Scientist: How does a small protein grip a site made of an exposed strand edge, which needs backbone hydrogen bonds, and a greasy sheet face rimmed with charges? The target is a DUF1934 family protein from a Mollicutes bacterium, and the binder has 67 residues.

Target: MSKIQINSILKTSNEVIKKEFMGIIIDNKIIYDEDKIKVTILLNKDQLKMKRETSDYCISFAFSNNCTSKCVYNVKKPNMVIYLNVETKCLIIDDNRIIIEYDLYQEKELIESVMFELMYEVIR

Starting binder: GIEELEKKYGLKVYDLGDEVIVEAKAATLDDAYKIAAEVEEAYEEKGKDALVIQPLKFAKDLSKLIR

The two are predicted to dock like this:
């Protein structure tokens, strides 16, 4: 009950990227490797936190419907933090499916609109 | 030294003792890395850890990290 097959779709204004991964689920936490990126997703009733971490950086999101939050890009060397704003347009957390639509912006300037869908199923 | 960097880049410095918080405003991501590296090196010579914080406009380069 801890191993999962993951299918993700990332859609931006210019791209649609589909990927498959193997991961684990422990209680309300999903963990998988996307090449050298460790992805951790923490699921709560109406909130989703996502961390994408490599040896060089860590980027953290918090999504909640009708909320603006901070995206934190932490660079390990040199020691630096960059803050971006996230506006969650849609967050759906279903059994085995997550949909996140959000705007990424800085100082009221829209940088990117993103749709992220993650579907997962337990393997054995 | 750090006084020259503060003037050159318009830094805001908050000295917390063993650690220093530095606010910078870079125009590009490459400049953000450059400024942070120069600040880190300058404070390393003084035996202090520095953290550079930047509210930047070039997040499109960062959006590639979501992929």

Colleague: The starting model pairs the binder's third strand with target N79 and V81. The binder's second helix covers target P78 and M80, while its third lies across target Y73, I82, L84 and L104. All structures and binding effects here are computer predictions, not laboratory measurements.

Scientist: What does the first round, Y33->K/L51->F/I66->Q in the binder, do?

Colleague: It is disfavored by the calculation. Y33 originally hydrogen-bonds to target Y73 and covers V75, P78 and M80, L51 lies along the target's edge strand, and I66 meets target F61 and L104. The mutant has no reliable placement, so lost hydrophobic cover is only a plausible explanation.

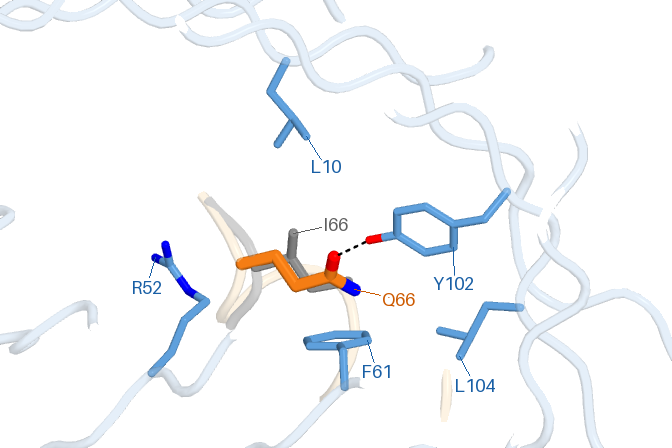
I66->Q near target F61 and L104, with the old side chain gray, the new one orange and target residues blue. Dashes in these pictures mark polar contacts in a single prediction; a bond that most other predictions lack is treated as absent in the text.

Scientist: What about Y33->F/E40->K/I66->T?

Colleague: That is computed to be unfavorable, again without a trustworthy pose. Phenylalanine lacks the hydroxyl that reaches target Y73, lysine puts a positive charge where E40 pairs with target K77, and threonine offers less hydrocarbon than isoleucine. Any of these could matter.

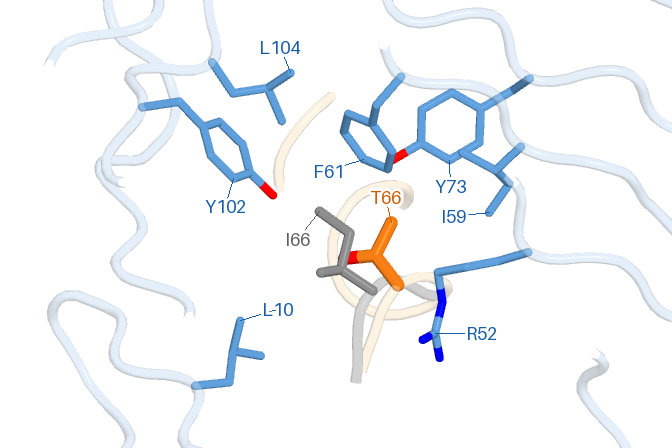
I66->T among target I59, F61, Y73 and L104.

Scientist: And S63->N/L65->E/R67->F?

Colleague: The calculation is essentially indifferent. F67 trades the salt bridge to target E15 for nonpolar contact with Y102 and V114. E65 hydrogen-bonds to target Y73 as binder Y33 stops doing so, and N63 stays marginal. Gains and losses may cancel, and the starting binder remains the working design.

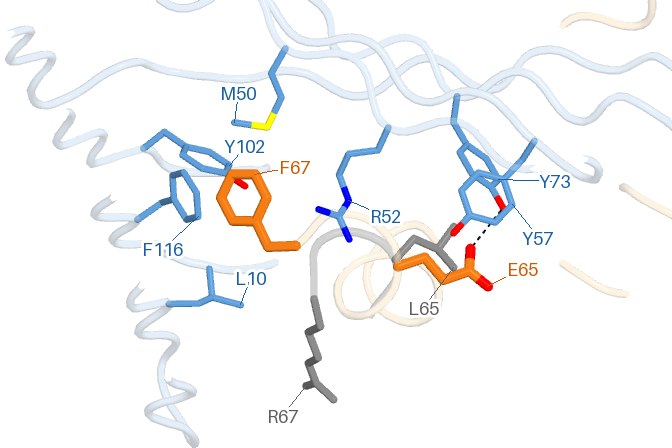
R67->F and L65->E with target L10, Y57, Y73 and Y102.

Scientist: How does Y33->L/A36->Y/I53->M fare?

Colleague: The calculation disfavors it and yields no dependable complex. A36 sits against target P78 and M80, where a tyrosine may not fit. However, the mutations also remove the ring of Y33 and alter the residue touching target Y83, so the cause is unresolved.

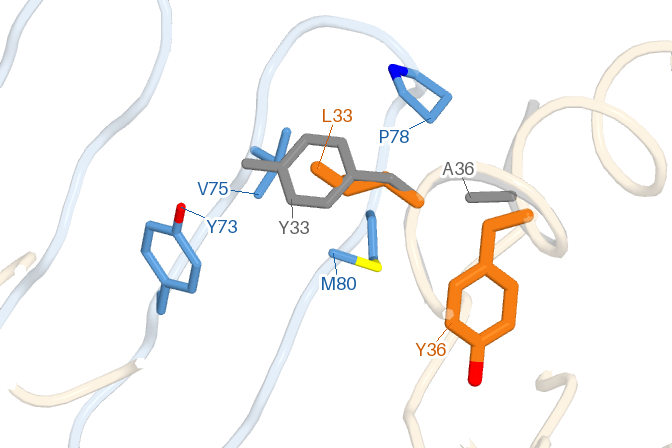
Y33->L and A36->Y beside target Y73, V75, P78 and M80.

Scientist: What happens with A37->V/E40->Y?

Colleague: This pair is computed to be unfavorable, and its placement is uncertain. Both original residues touch target P78, and E40 also pairs with K77. Bulkier side chains might hold the helix away from that loop.

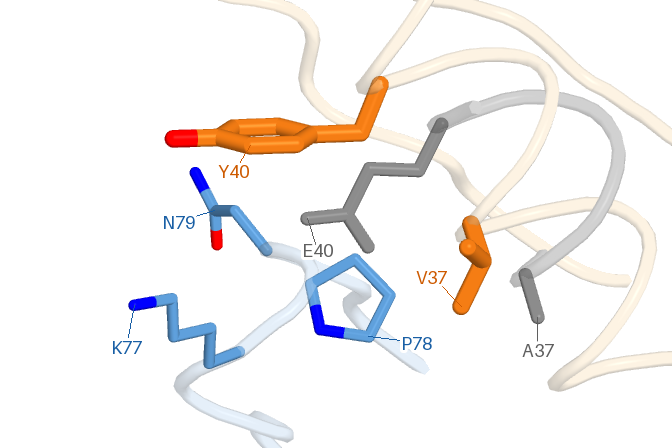
E40->Y and A37->V at target K77, P78 and N79.

Scientist: And E40->N/Q54->N?

Colleague: It is strongly favored by the calculation and becomes the working design. N40 gives up the salt bridge to target K77, but keeps the hydrogen bond to the N79 backbone and rests against that residue. N54 leaves target M80, preserves the pairing with V81 and adds a hydrogen bond to the Y83 backbone. Binder I53 also gains contact with target V81. Shorter side chains may let the strands settle together, though neither mutation can take sole credit.

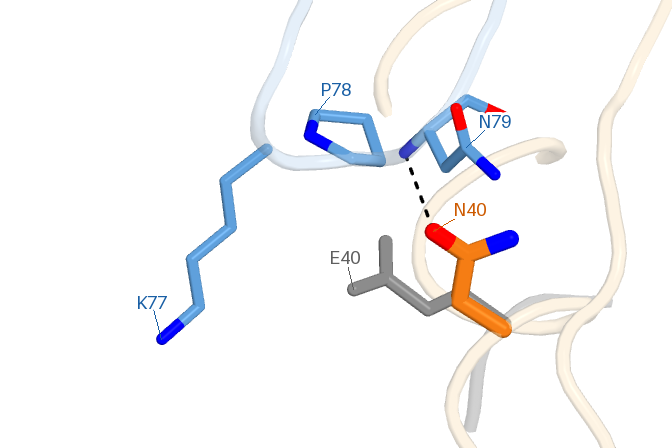
E40->N next to target K77, P78 and N79.

Scientist: What comes of L51->R/N54->A/L56->D?

Colleague: The calculation strongly favors this set, making it the working design. R51 loses contact with target M80 but hydrogen-bonds to N79. A54 drops the bond to target Y83 and nestles against M80 and I82, a nonpolar setting that should suit a methyl group. D56 exchanges contacts with target I82 and Q106 for a hydrogen bond to N85. Binder A59 and I66 also reach target L104 and L84, respectively, so the benefit may be distributed.

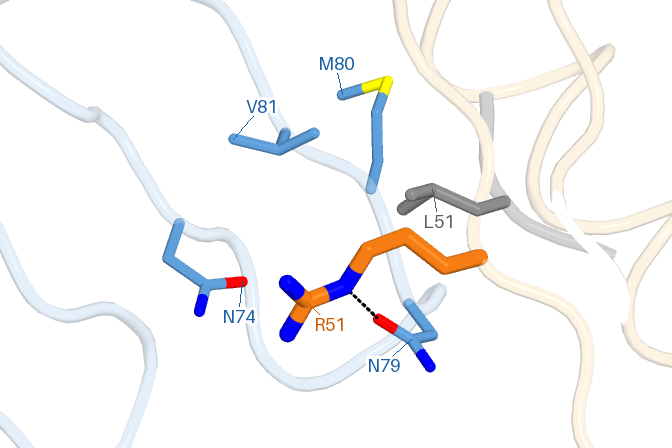
L51->R beside target N79, M80 and V81.

Scientist: How about K46->L/R51->L/A59->V?

Colleague: That is computed to be strongly unfavorable. Position 46 makes no lasting target contact either way, and L51 swaps the hydrogen bond to target N79 for contact with M80. V59 touches target L84, Q106 and I111, but loses alanine's L104 contact and backbone bond to Q106. Binder L65 also leaves target Y57 and Y73, so the branched valine may be displacing their shared helix.

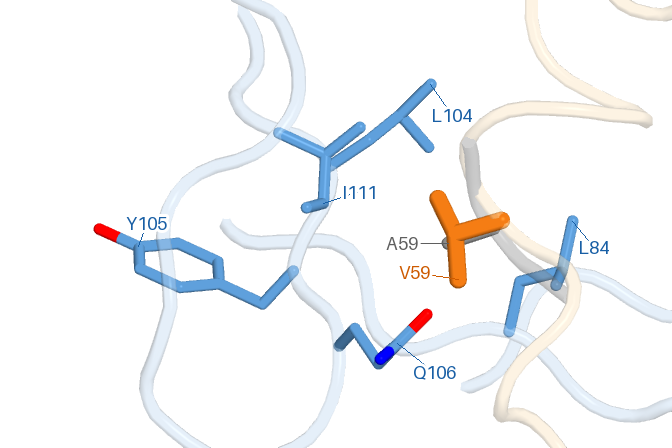
A59->V near target L84, L104, Q106 and I111.

Scientist: What does L29->F/K57->T give?

Colleague: A result strongly disfavored by the calculation. Whereas L29 only grazes target I82, F29 contacts Y73, V75, M80 and I82. Yet binder Y33 loses its hold on target Y73 and M80, and T57 lacks the backbone bond that K57 makes to target Q106. The new ring may be crowding out an established neighbor.

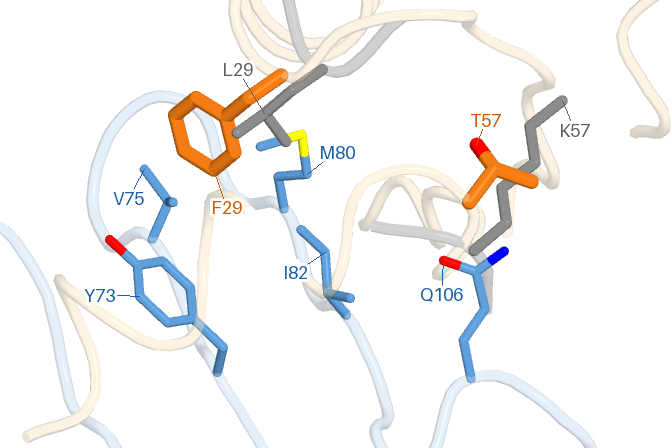
L29->F and K57->T with target Y73, V75, M80, I82 and Q106.

Scientist: And R51->H/F58->W?

Colleague: The calculation strongly disfavors it. H51 still hydrogen-bonds to target N79 but no longer lies against it, while W58 makes firmer contact with target I82 than F58 does. Meanwhile, binder N40, I53 and A54 lose contact with target P78, V81 and I82, respectively, suggesting a looser fit along the edge.

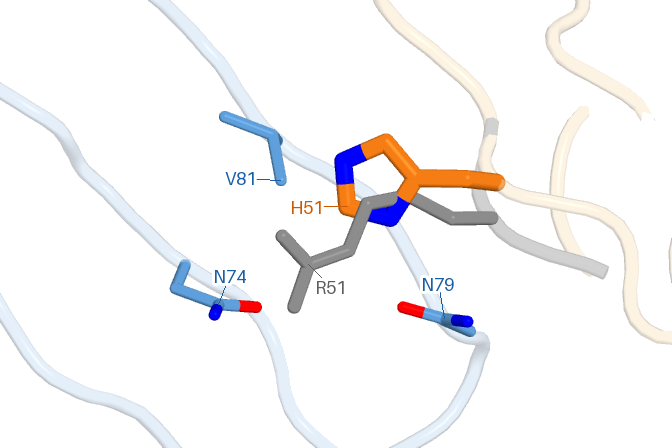
R51->H near target N74, N79 and V81.

Scientist: Where does N40->I/A59->V/R67->Q lead?

Colleague: It is computed to be strongly unfavorable. I40 cannot supply asparagine's hydrogen bond to target N79, and V59 again lacks the backbone bond to target Q106, although it keeps L104. Q67 still touches target L10 and T12 but forfeits arginine's salt bridges to E15 and E112. Several polar links disappear together.

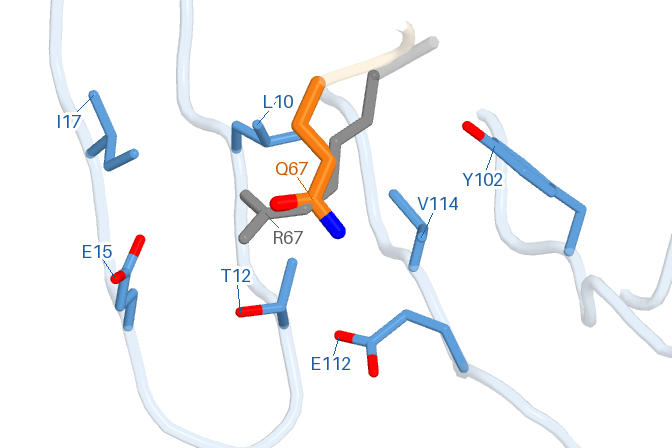
R67->Q near target L10, T12, E15 and E112.

Scientist: What about A32->G/P55->Y/R67->N?

Colleague: These mutations are strongly disfavored by the calculation. Short, neutral N67 keeps target L10 but loses T12 and the salt bridges. G32 only skims target M80, as alanine does, and Y55 loses proline's faint contact with target I82. Glycine could also weaken the helix, which contacts alone would not reveal.

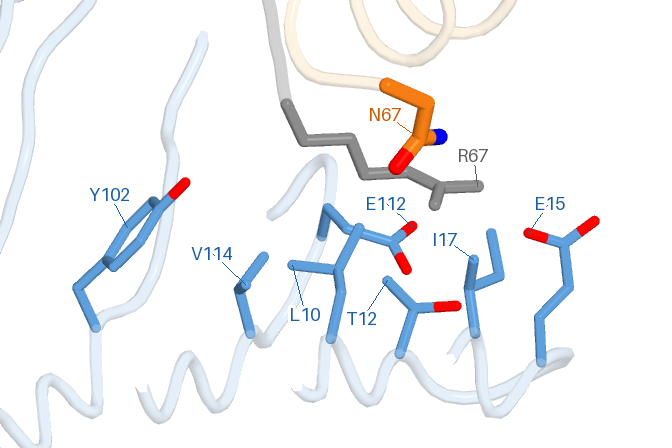
R67->N beside target L10, T12, E15 and E112.

Scientist: How does A54->G/S63->E turn out?

Colleague: It too is computed to be strongly unfavorable. G54 keeps the backbone pairing with target V81 but has no methyl group for M80 and I82. E63, replacing a peripheral serine, touches target I111 and brings negative charge close to E112. Lost packing and repulsion are both reasonable suspects.

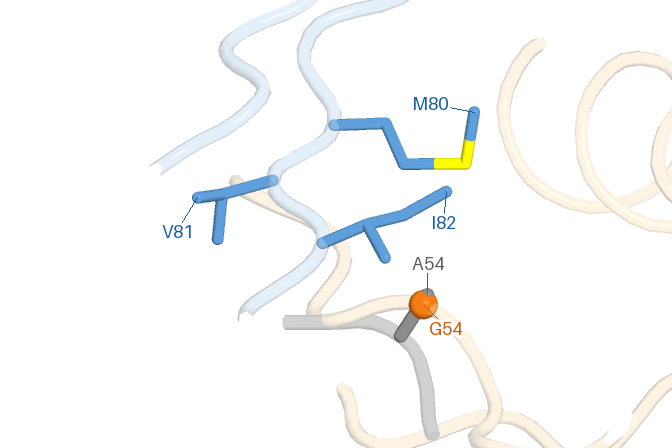
A54->G against target M80, V81 and I82.

Scientist: And A32->L/L62->E?

Colleague: The calculation strongly disfavors the pair. L32 gains contact with target M80 and I82, but binder A54 loses M80. L62 sits among target Y73, I82 and L84, whereas E62 finds no stable partner, probably because burying a carboxylate there is costly.

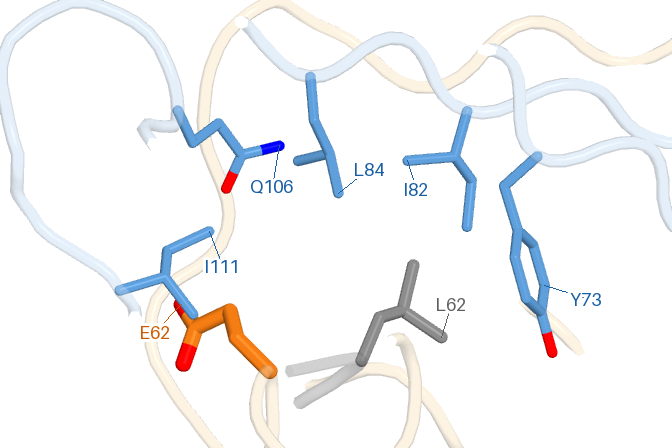
L62->E near target Y73, I82 and L84.

Scientist: What is the verdict on R51->K/A54->H/D56->R?

Colleague: Strongly unfavorable, as computed. K51 loses the hydrogen bond to target N79 and the contact with V81. H54 keeps alanine's partners, and R56 replaces the bond to target N85 with a backbone bond to Q106. Binder A59, L65 and I66 each lose a contact, hinting that changes on the strand shift the following helix.

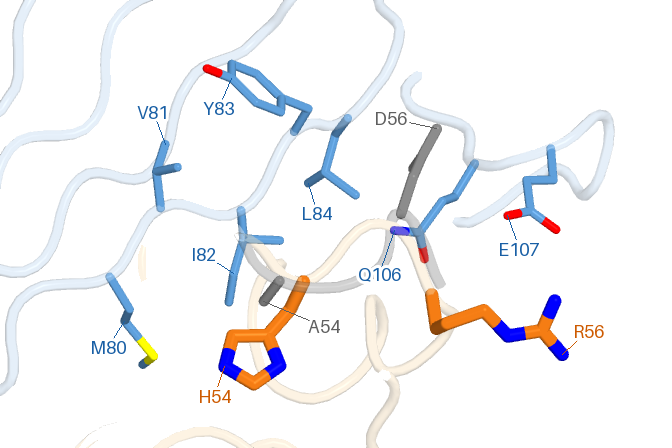
A54->H and D56->R with target M80, V81, I82 and Q106.

Scientist: What follows from N40->I/D56->I/S63->I?

Colleague: The calculation finds it about neutral, so the working design stands. I40 again loses the bond to target N79. I56 gives up target N85 but covers I82 and bonds through its backbone to Q106, while I63 leans on target I111 and E112. Added packing may offset the missing polar contacts.

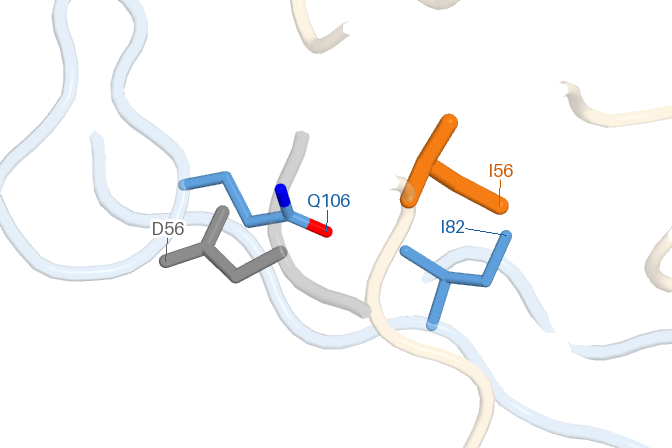
D56->I near target I82 and Q106, with the old binder laid onto the new pose.

Scientist: And D49->E/S63->N?

Colleague: That is strongly disfavored by the calculation. Position 49 stays clear of the target, and N63 actually gains contact with target L104 and a hydrogen bond to E112. Elsewhere, binder Y33 and K57 lose their bonds to target Y73 and Q106, and binder D56 nears the like-charged target E107. The mutated residues' own contacts do not explain the result, especially as S63->N also appears in a neutral round.

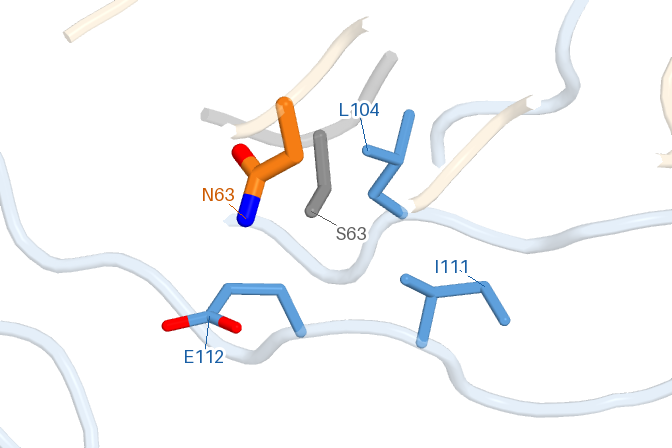
S63->N beside target L104, I111 and E112.

Scientist: How does L62->R/R67->K do?

Colleague: It is computed to be strongly unfavorable. R62 forms a salt bridge with target E109 and touches I111, but abandons Y73, I82 and L84. K67 keeps its positive charge yet holds none of arginine's partners. A new ion pair apparently cannot make up for these combined losses.

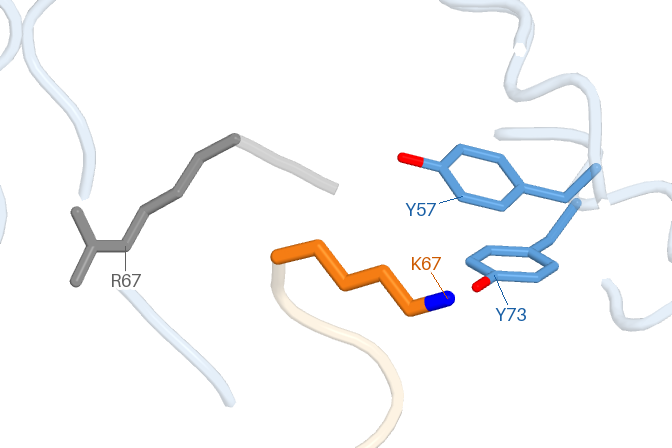
R67->K with target Y57 and Y73, the old binder laid onto the new pose.

Scientist: What about R51->L/P55->K/D56->I?

Colleague: It is favored by the calculation and becomes the working design. L51 trades the hydrogen bond to target N79 for renewed contact with M80. K55 forms a salt bridge with target E107, where proline only brushes I82. I56 leaves target N85, covers I82 and makes a backbone bond to Q106, while binder K57 and A59 lose theirs. Replacing an acid and adding a base plausibly suits this acidic rim. R51->L also occurs in a disfavored round and D56->I in a neutral one, so context evidently matters.

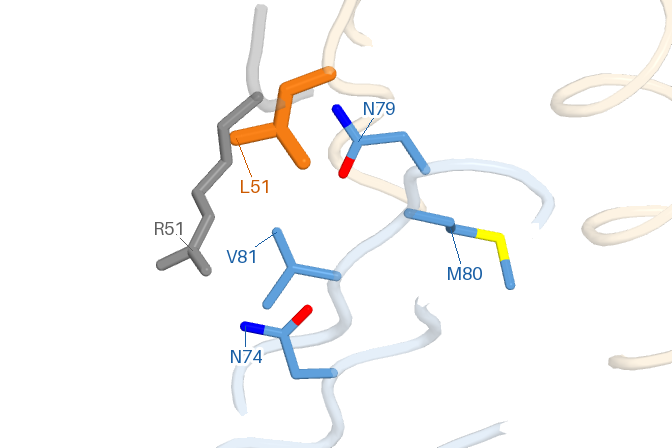
R51->L beside target N79, M80 and V81.

Scientist: Which design is best overall?

Colleague: That one, which is strongly favored over the start by the calculation and has a confidently predicted interface. Its net mutations are E40->N/Q54->A/P55->K/L56->I.

Final binder: GIEELEKKYGLKVYDLGDEVIVEAKAATLDDAYKIAAEVNEAYEEKGKDALVIAKIKFAKDLSKLIR

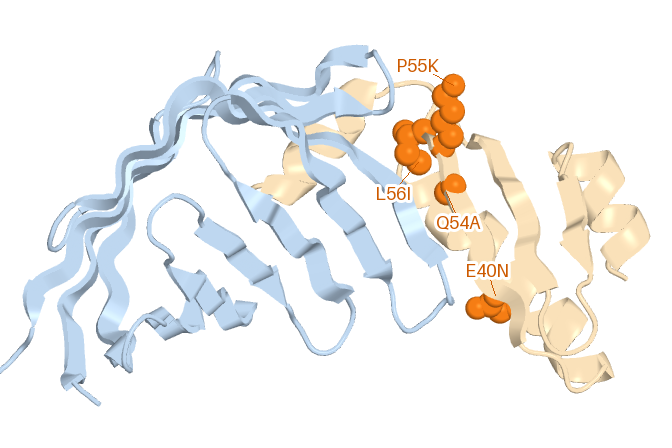
The whole final complex, with the target pale blue, the binder pale orange and side chains that differ from the start as orange spheres.

Scientist: So what does this target want from a binder?

Colleague: The predictions favor a strand, binder positions 50 to 54, whose backbone bonds to target N79 and V81. Around target P78 and M80, they favor tyrosine at 33, small residues at 32, 36 and 37, and a short hydrogen-bond donor at 40. Leucine or arginine can serve at 51. Alanine at 54 and isoleucine at 56 cover target I82, and nonpolar residues at 62, 65 and 66 cover the sheet. At the acidic rim, lysine at 55 meets target E107, and arginine at 67 meets E15 and E112.

Since mutations always come in groups, the warnings are tentative. The predictions lean against charge at 62, glycine at 54, valine at 59, glutamine, asparagine or lysine at 67, acids facing the target's glutamates, and extra bulk that gains local contact while unseating its neighbors.